Engineer: The target is a bacterial glutamine amidotransferase domain-containing protein.

Target sequence: MSSKERKAMKLGILLTDHVMDKLRVKHGDMADFYEYIFDKVDSSISLKIFEVVDGVYPKNIDECQGYLITGSRFSVYDEVDWIKRLKIFVLELYQLKKPLIGVCFGHQLIAQVLGGEAKEAESGWTVGNQTYNFAENLPWIKKDISSVKLLHSHKDQVTKLPPSAKLIASTEKVPIAMFYIENHIFSHQGHPEFTPDYVLDVATMRRKVLGGEVYRAAADNLKKQTPDNETVARWWVNFFRSNTQQGE

Starting minibinder sequence: GKFTYDQFFALMNAYFARFAATFDPEKRQRMLDSARALVRDFLANNGPDGVGDLTYEEFKAWADAQ

Here is the predicted structure of the unmutated complex.
Amino acid sequence: MSSKERKAMKLGILLTDHVMDKLRVKHGDMADFYEYIFDKVDSSISLKIFEVVDGVYPKNIDECQGYLITGSRFSVYDEVDWIKRLKIFVLELYQLKKPLIGVCFGHQLIAQVLGGEAKEAESGWTVGNQTYNFAENLPWIKKDISSVKLLHSHKDQVTKLPPSAKLIASTEKVPIAMFYIENHIFSHQGHPEFTPDYVLDVATMRRKVLGGEVYRAAADNLKKQTPDNETVARWWVNFFRSNTQQGE
Amino acid sequence: GKFTYDQFFALMNAYFARFAATFDPEKRQRMLDSARALVRDFLANNGPDGVGDLTYEEFKAWADAQ
């Protein structure tokens, strides 16, 4: 049924980290996570990987219809050159109204660049499923949204919303969990590209840093709850496609 | 001299705002290419090598002339 096929679309993944070496054999690398989830929800999308952590950028931002900034073990306030350069690139994307999604580190970076703030959370680490409580519907989603769960694994969070942003959702531990800016930026703290097994393996490696109580709560949460990864990844696709239709 | 990241960030924000207001595609591309060169030069000046030599005053004068 060829009339049901979606238009091909090319998205740039701005890669800000890699899966830790010990975990890569079992789980693959970050690029593999995005390839999998995008292919699962829309196989007509192709991805181009730009390792901005190593200084690799698009020659022409119009070669991709939109961009996504991945998570990272770095903090947006770290004094390193690749982060400084990426912050300027976010200004470029913002001013040119290129569709942009931020995930985890990318969520925090977008907030920091556009007048918000990201810091280490006073509440400490957030690990496992978090339930998103919605204040408003997303403009590019036709259905009413009740709630979704996303996987979290972070110690930093957005603490001040950018002035131009609309707060969409919060969780118990993450007050600024999801926001959008106009129609060309969508940003959230949780990871639709992660699996519960991956988050658990990362938490196990961080067990001493997390502490026993945080670790056990996370392990129990990951066993008993299921994230809405595909639902949120479909929101990514709807976001990018709605921007293509508007630009026509 | 050299300038701080915050000064550079503010100049680049203003520069991209002017870029967005520029409708000629070839001029926009030249402005984009210049911006990327300025970012590389800024980072080089704040690195141990100091390989770039663009100053705040030189960038501002160029930007004001656009």

Analyst: All structures and binding effects here are computational predictions, not measurements.

Engineer: What do the binder substitutions Y to L at position 5 and M to V at position 12 do to the strength of the complex?

Analyst: They are predicted to weaken it greatly, so the start remains the working design. In the binder's first helix, Y5 hydrogen-bonds to the backbone of target K84, and both Y5 and M12 rest against target I88. Smaller side chains may cover that isoleucine poorly, but the variant cannot be placed reliably, and neither substitution can be blamed alone.

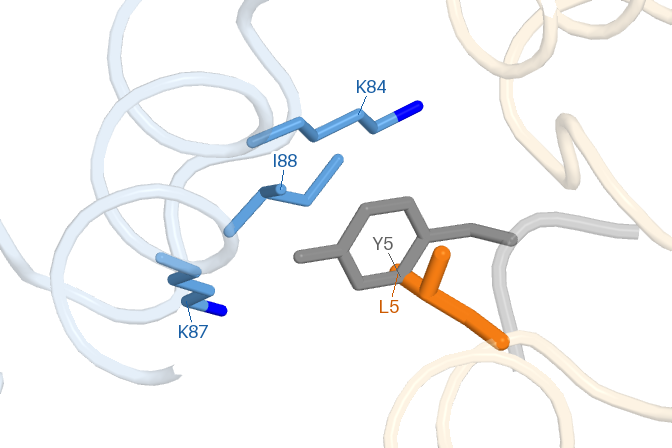
Y to L at position 5, with the old side chain gray, the new one orange and target K84, K87 and I88 blue. These views use one predicted model apiece and draw its polar contacts as dashes; the discussion ignores those that don't recur across predictions.

Engineer: What verdict would you give F to Y at position 9 with N to Q at position 13?

Analyst: Very unfavourable; predicted binding drops sharply, and neither is kept. On the first helix, binder F9 contacts target L91 and V113, while binder N13 touches L91 and hydrogen-bonds to target Q95. An added hydroxyl or a longer amide might fit badly there, though no dependable pose emerges to show it.

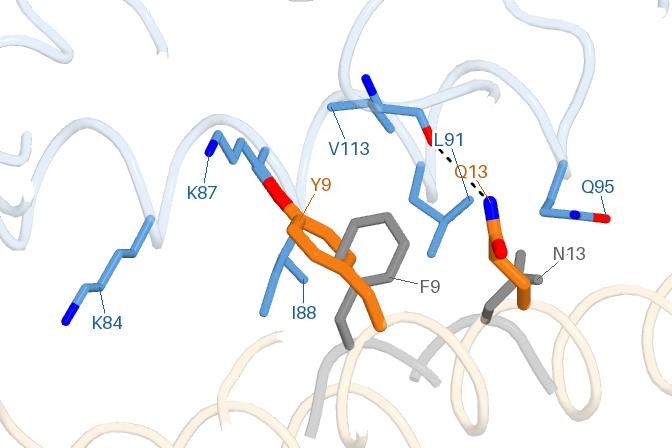
F to Y at position 9 and N to Q at position 13, near target L91, Q95 and V113.

Engineer: Does binding rise after N to L at position 46?

Analyst: Yes, predicted binding rises greatly, and this becomes the working design. Binder N46 sits in a loop without lasting target contact, whereas leucine lies against target K84. Lysine has a long hydrocarbon stem beneath its charge, which probably gives leucine a nonpolar surface to cover.

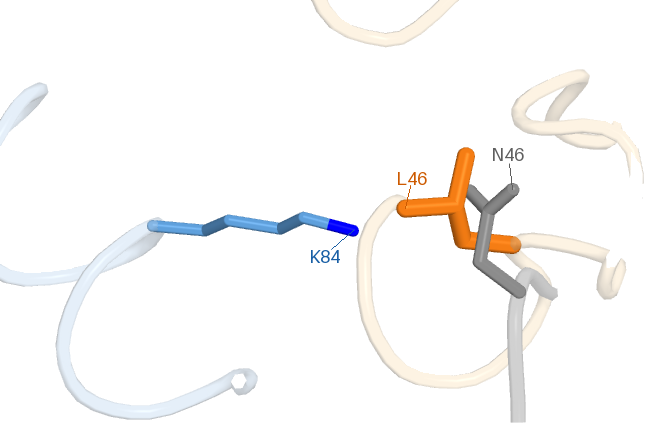
N to L at position 46, beside target K84.

Engineer: Compared with the working design, does F to L at position 3 plus R to D at position 40 give improved binding?

Analyst: Yes, modelled binding improves, and both are carried forward. In the second helix, binder R40 puts a positive charge beside target R85; aspartate replaces that like-charge pairing with a salt bridge. Binder position 3, in a loop, has no stable target contact either way. The charge reversal is a plausible explanation, but this design does not isolate it.

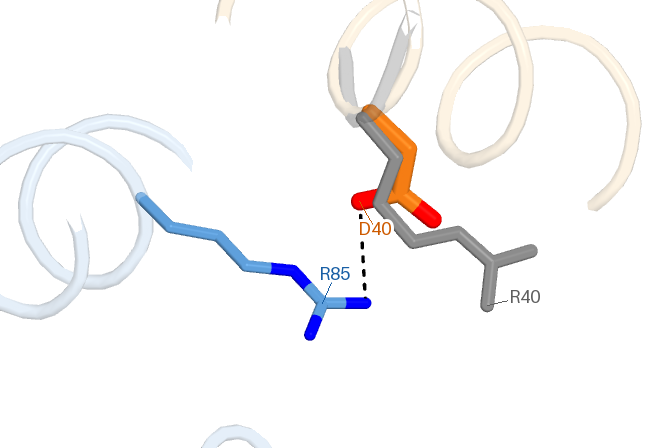
R to D at position 40, beside target R85.

Engineer: Does F to V at position 19 improve binding, or is it a liability?

Analyst: It improves predicted binding and joins the working design. Binder F19, on the first helix, only grazes target L96, while valine settles against it. The compact, branched side chain seems to fit this nonpolar spot better than the ring.

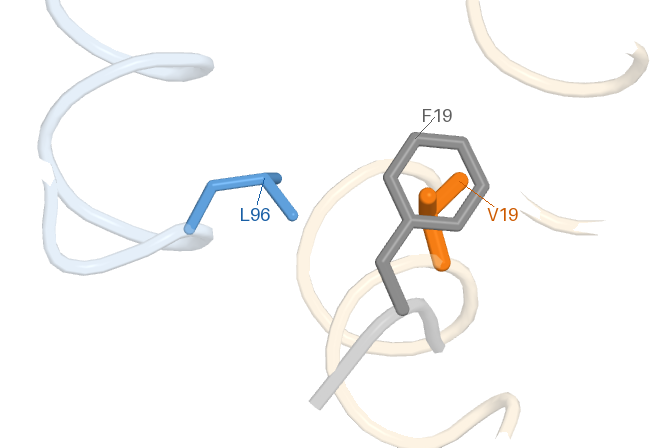
F to V at position 19, beside target L96.

Engineer: How do F to N at position 16 and L to F at position 32 affect the strength of the complex?

Analyst: They weaken it severely in the prediction, and both are dropped. Binder F16 reaches from the first helix across target I88, L91, E92 and Q95; asparagine retains only E92 and Q95. On the second helix, binder F32 keeps leucine's contact with target E92 and adds I61. Lost hydrophobic packing may outweigh that addition, although the bulkier F32 could itself be harmful.

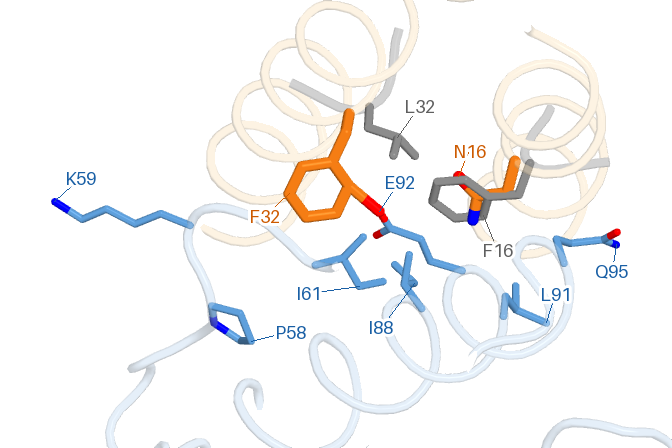
F to N at position 16 and L to F at position 32, with target I61, I88, L91, E92 and Q95.

Engineer: What is your verdict on Y to F at position 5?

Analyst: Neutral; computed binding is flat, so tyrosine stays. Phenylalanine gives up the hydrogen bond to the backbone of target K84 but still leans on K84 and I88. That suggests the hydroxyl adds little overall.

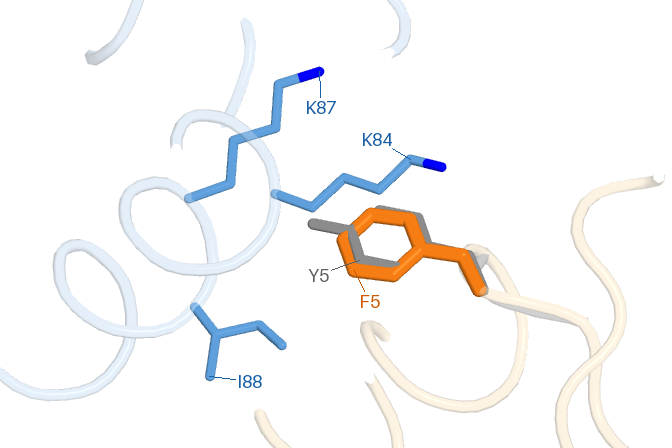
Y to F at position 5, with target K84, K87 and I88.

Engineer: Does binding go up with F to W at position 8 and F to Y at position 16?

Analyst: No, it is predicted to fall steeply, and the working design stands. On the first helix, binder W8 touches target I88 as phenylalanine does, but binder Y16 loses target I88 and L91. The pose shifts, also separating binder Y5 from target I88 and binder L43 from target K84. Either the larger ring or the new hydroxyl could be hard to accommodate.

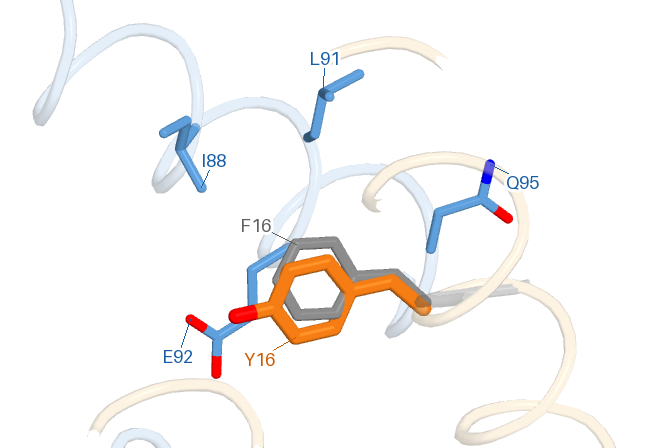
F to Y at position 16, with target I88, L91, E92 and Q95.

Engineer: Does Y to L at position 5, on its own, improve on the working design?

Analyst: No, predicted binding is on a par, and tyrosine remains. Leucine still touches target K84 but loses the hydrogen bond and target I88. Binder F9 trades target L91 and V113 for I88, perhaps compensating, and binder N13 gains packing against target Q95. This points to M to V at position 12, or the combination, as the trouble in the first design, though the background now differs.

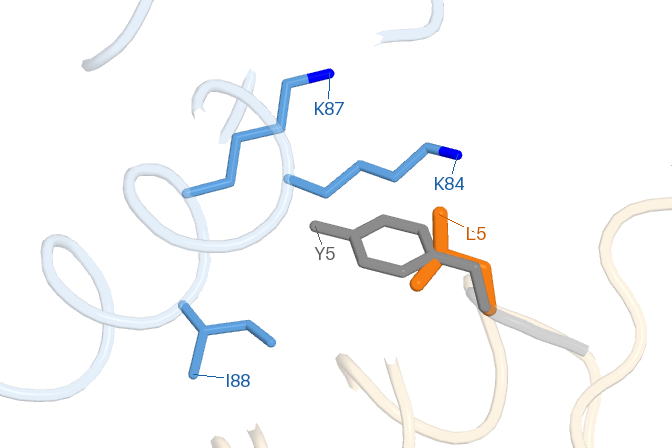
Y to L at position 5, with target K84, K87 and I88.

Engineer: Is M to Y at position 12 with L to N at position 32 an improvement or a liability?

Analyst: A major predicted liability, so neither is kept. Binder Y12 holds on to target I88 and adds a hydrogen bond to E92, but binder N32 no longer engages the target. Binder F16 exchanges target I88 and L91 for L96, and binder R36 loses its hydrogen bond to the backbone of target K59. New contacts from binder F9 to target I88 and binder A20 to target Q95 apparently cannot make up the difference.

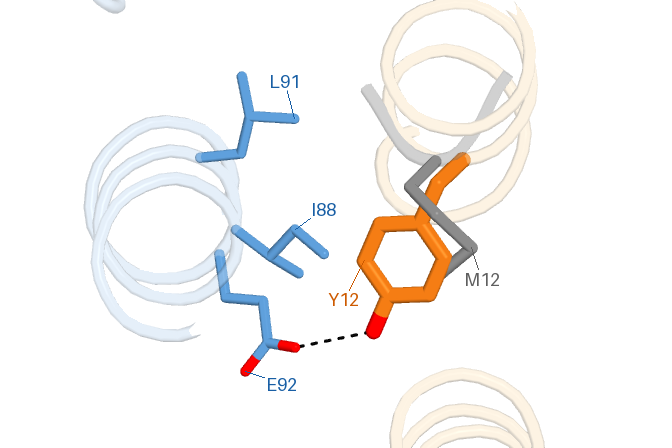
M to Y at position 12, with target I88, L91 and E92.

Engineer: What happens to the strength of the complex with N to W at position 13 and F to R at position 16?

Analyst: It is expected to be far weaker, and both are discarded. Binder N13 and F16 normally share target L91 and Q95. Tryptophan could crowd that area, and arginine would bring charge toward target I88 and L91. Without a trustworthy pose, both explanations remain conjecture.

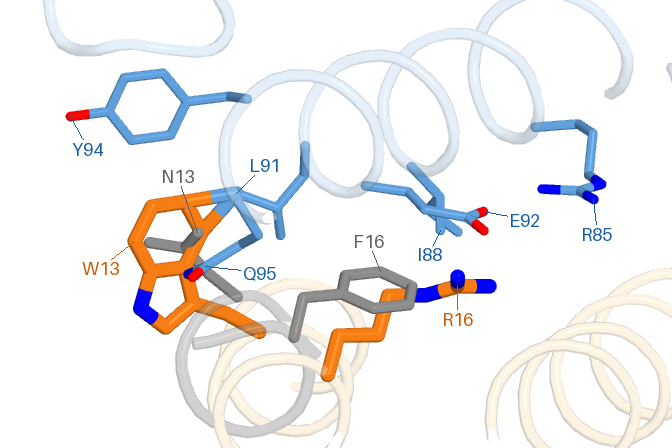
N to W at position 13 and F to R at position 16, near target I88, L91, E92 and Q95.

Engineer: How would you judge F to D at position 9 with L to R at position 32?

Analyst: Strongly unfavourable; modelled binding goes far down, leaving the working design unchanged. Binder F9 covers target K87, L91 and V113, whereas aspartate merely brushes I88 and L91. Binder R32 leaves target E92 for I61, L96 and a salt bridge with D62. That bridge may not repay the cost of putting a charge beside a hydrophobic patch, but the two effects cannot be separated.

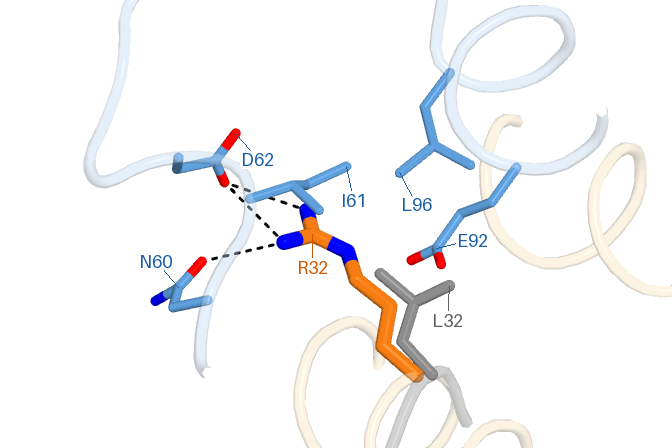
L to R at position 32, with target I61, D62, E92 and L96.

Engineer: Does binding rise after F to Y at position 9 and R to K at position 36?

Analyst: No, predicted binding falls heavily, and neither is adopted. From the second helix, binder R36 hydrogen-bonds to the backbone of target P58 and K59 and forms a salt bridge with E92. Lysine keeps the charge but lacks arginine's broad, forked set of donors. The variant's placement is uncertain, however, and binder Y9 appears in another poor design, so either substitution could be responsible.

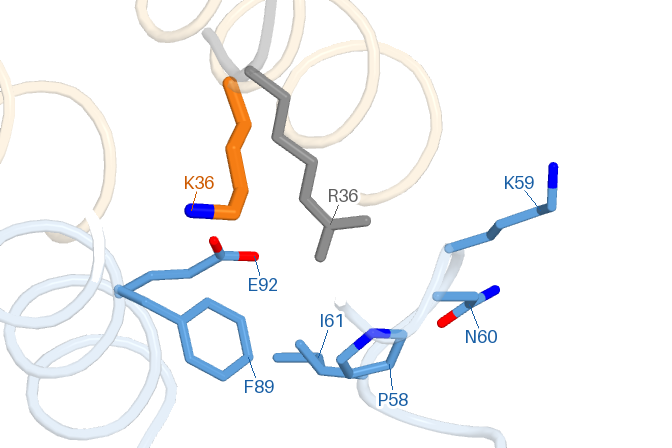
R to K at position 36, laid onto the earlier design's pose, with target P58, K59 and E92.

Engineer: Against the working design, is binding improved by L to V at position 43?

Analyst: No, computed binding is comparable, and leucine stays. Binder L43, on the second helix, lies against target K84 and R85, while valine touches target D81 instead. Those particular leucine contacts appear to be replaceable.

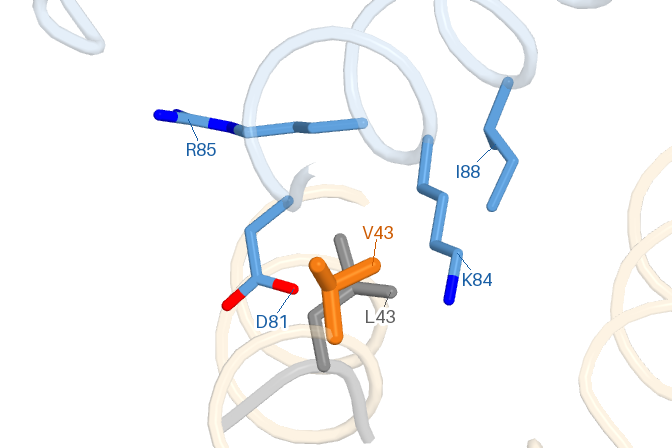
L to V at position 43, with target D81, K84 and R85.

Engineer: Do F to L at position 9 and L to F at position 43 help binding or hurt it?

Analyst: Neither; the pair is predicted to be neutral and is not carried forward. Binder L9 keeps target K87 and L91 and swaps V113 for I88. Binder F43 retains target K84 and R85 and adds D81 and I88. Meanwhile, binder R36 loses its bond to target K59, and binder L46 parts from target K84. Gains and losses may roughly cancel.

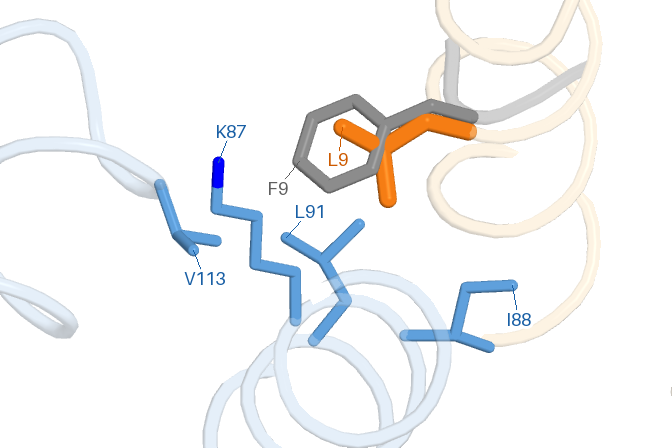
F to L at position 9, with target K87, I88, L91 and V113.

Engineer: Which design ranks best overall?

Analyst: The one combining F to L at position 3, F to V at position 19, R to D at position 40 and N to L at position 46. It is predicted to bind far better than the start, with a confidently modelled interface.

Final sequence: GKLTYDQFFALMNAYFARVAATFDPEKRQRMLDSARALVDDFLANLGPDGVGDLTYEEFKAWADAQ

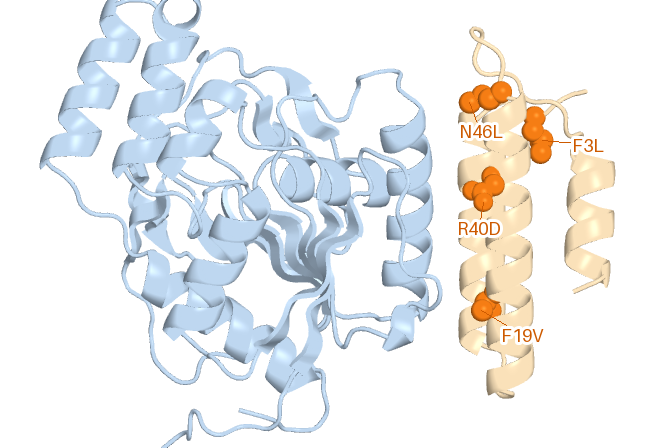
The whole final complex, with the target pale blue, the binder pale orange and side chains that differ from the start as orange spheres.

Engineer: What does this target want from a binder?

Analyst: The predictions favour nonpolar cover over target I88 and L91, supplied by binder F8, F9, M12 and F16. Around that patch, binder N13 hydrogen-bonds to target Q95, binder L32 rests on target E92, and binder R36 links E92 with the target's loop backbone. At the edges, they favour leucine at binder position 46 against target K84, a compact valine at 19 against target L96, and probably an acid at 40 facing target R85. Binder positions 5 and 43 tolerate other hydrophobic residues, and 9 accepts leucine alongside F43.

They argue against polar or charged groups at binder positions 9 and 16, and for caution in replacing M12, N13, L32 or R36. Those warnings all come from paired substitutions, so each position's share is uncertain. A new hydrogen bond or salt bridge appears to be a poor trade when the central hydrophobic packing is lost with it.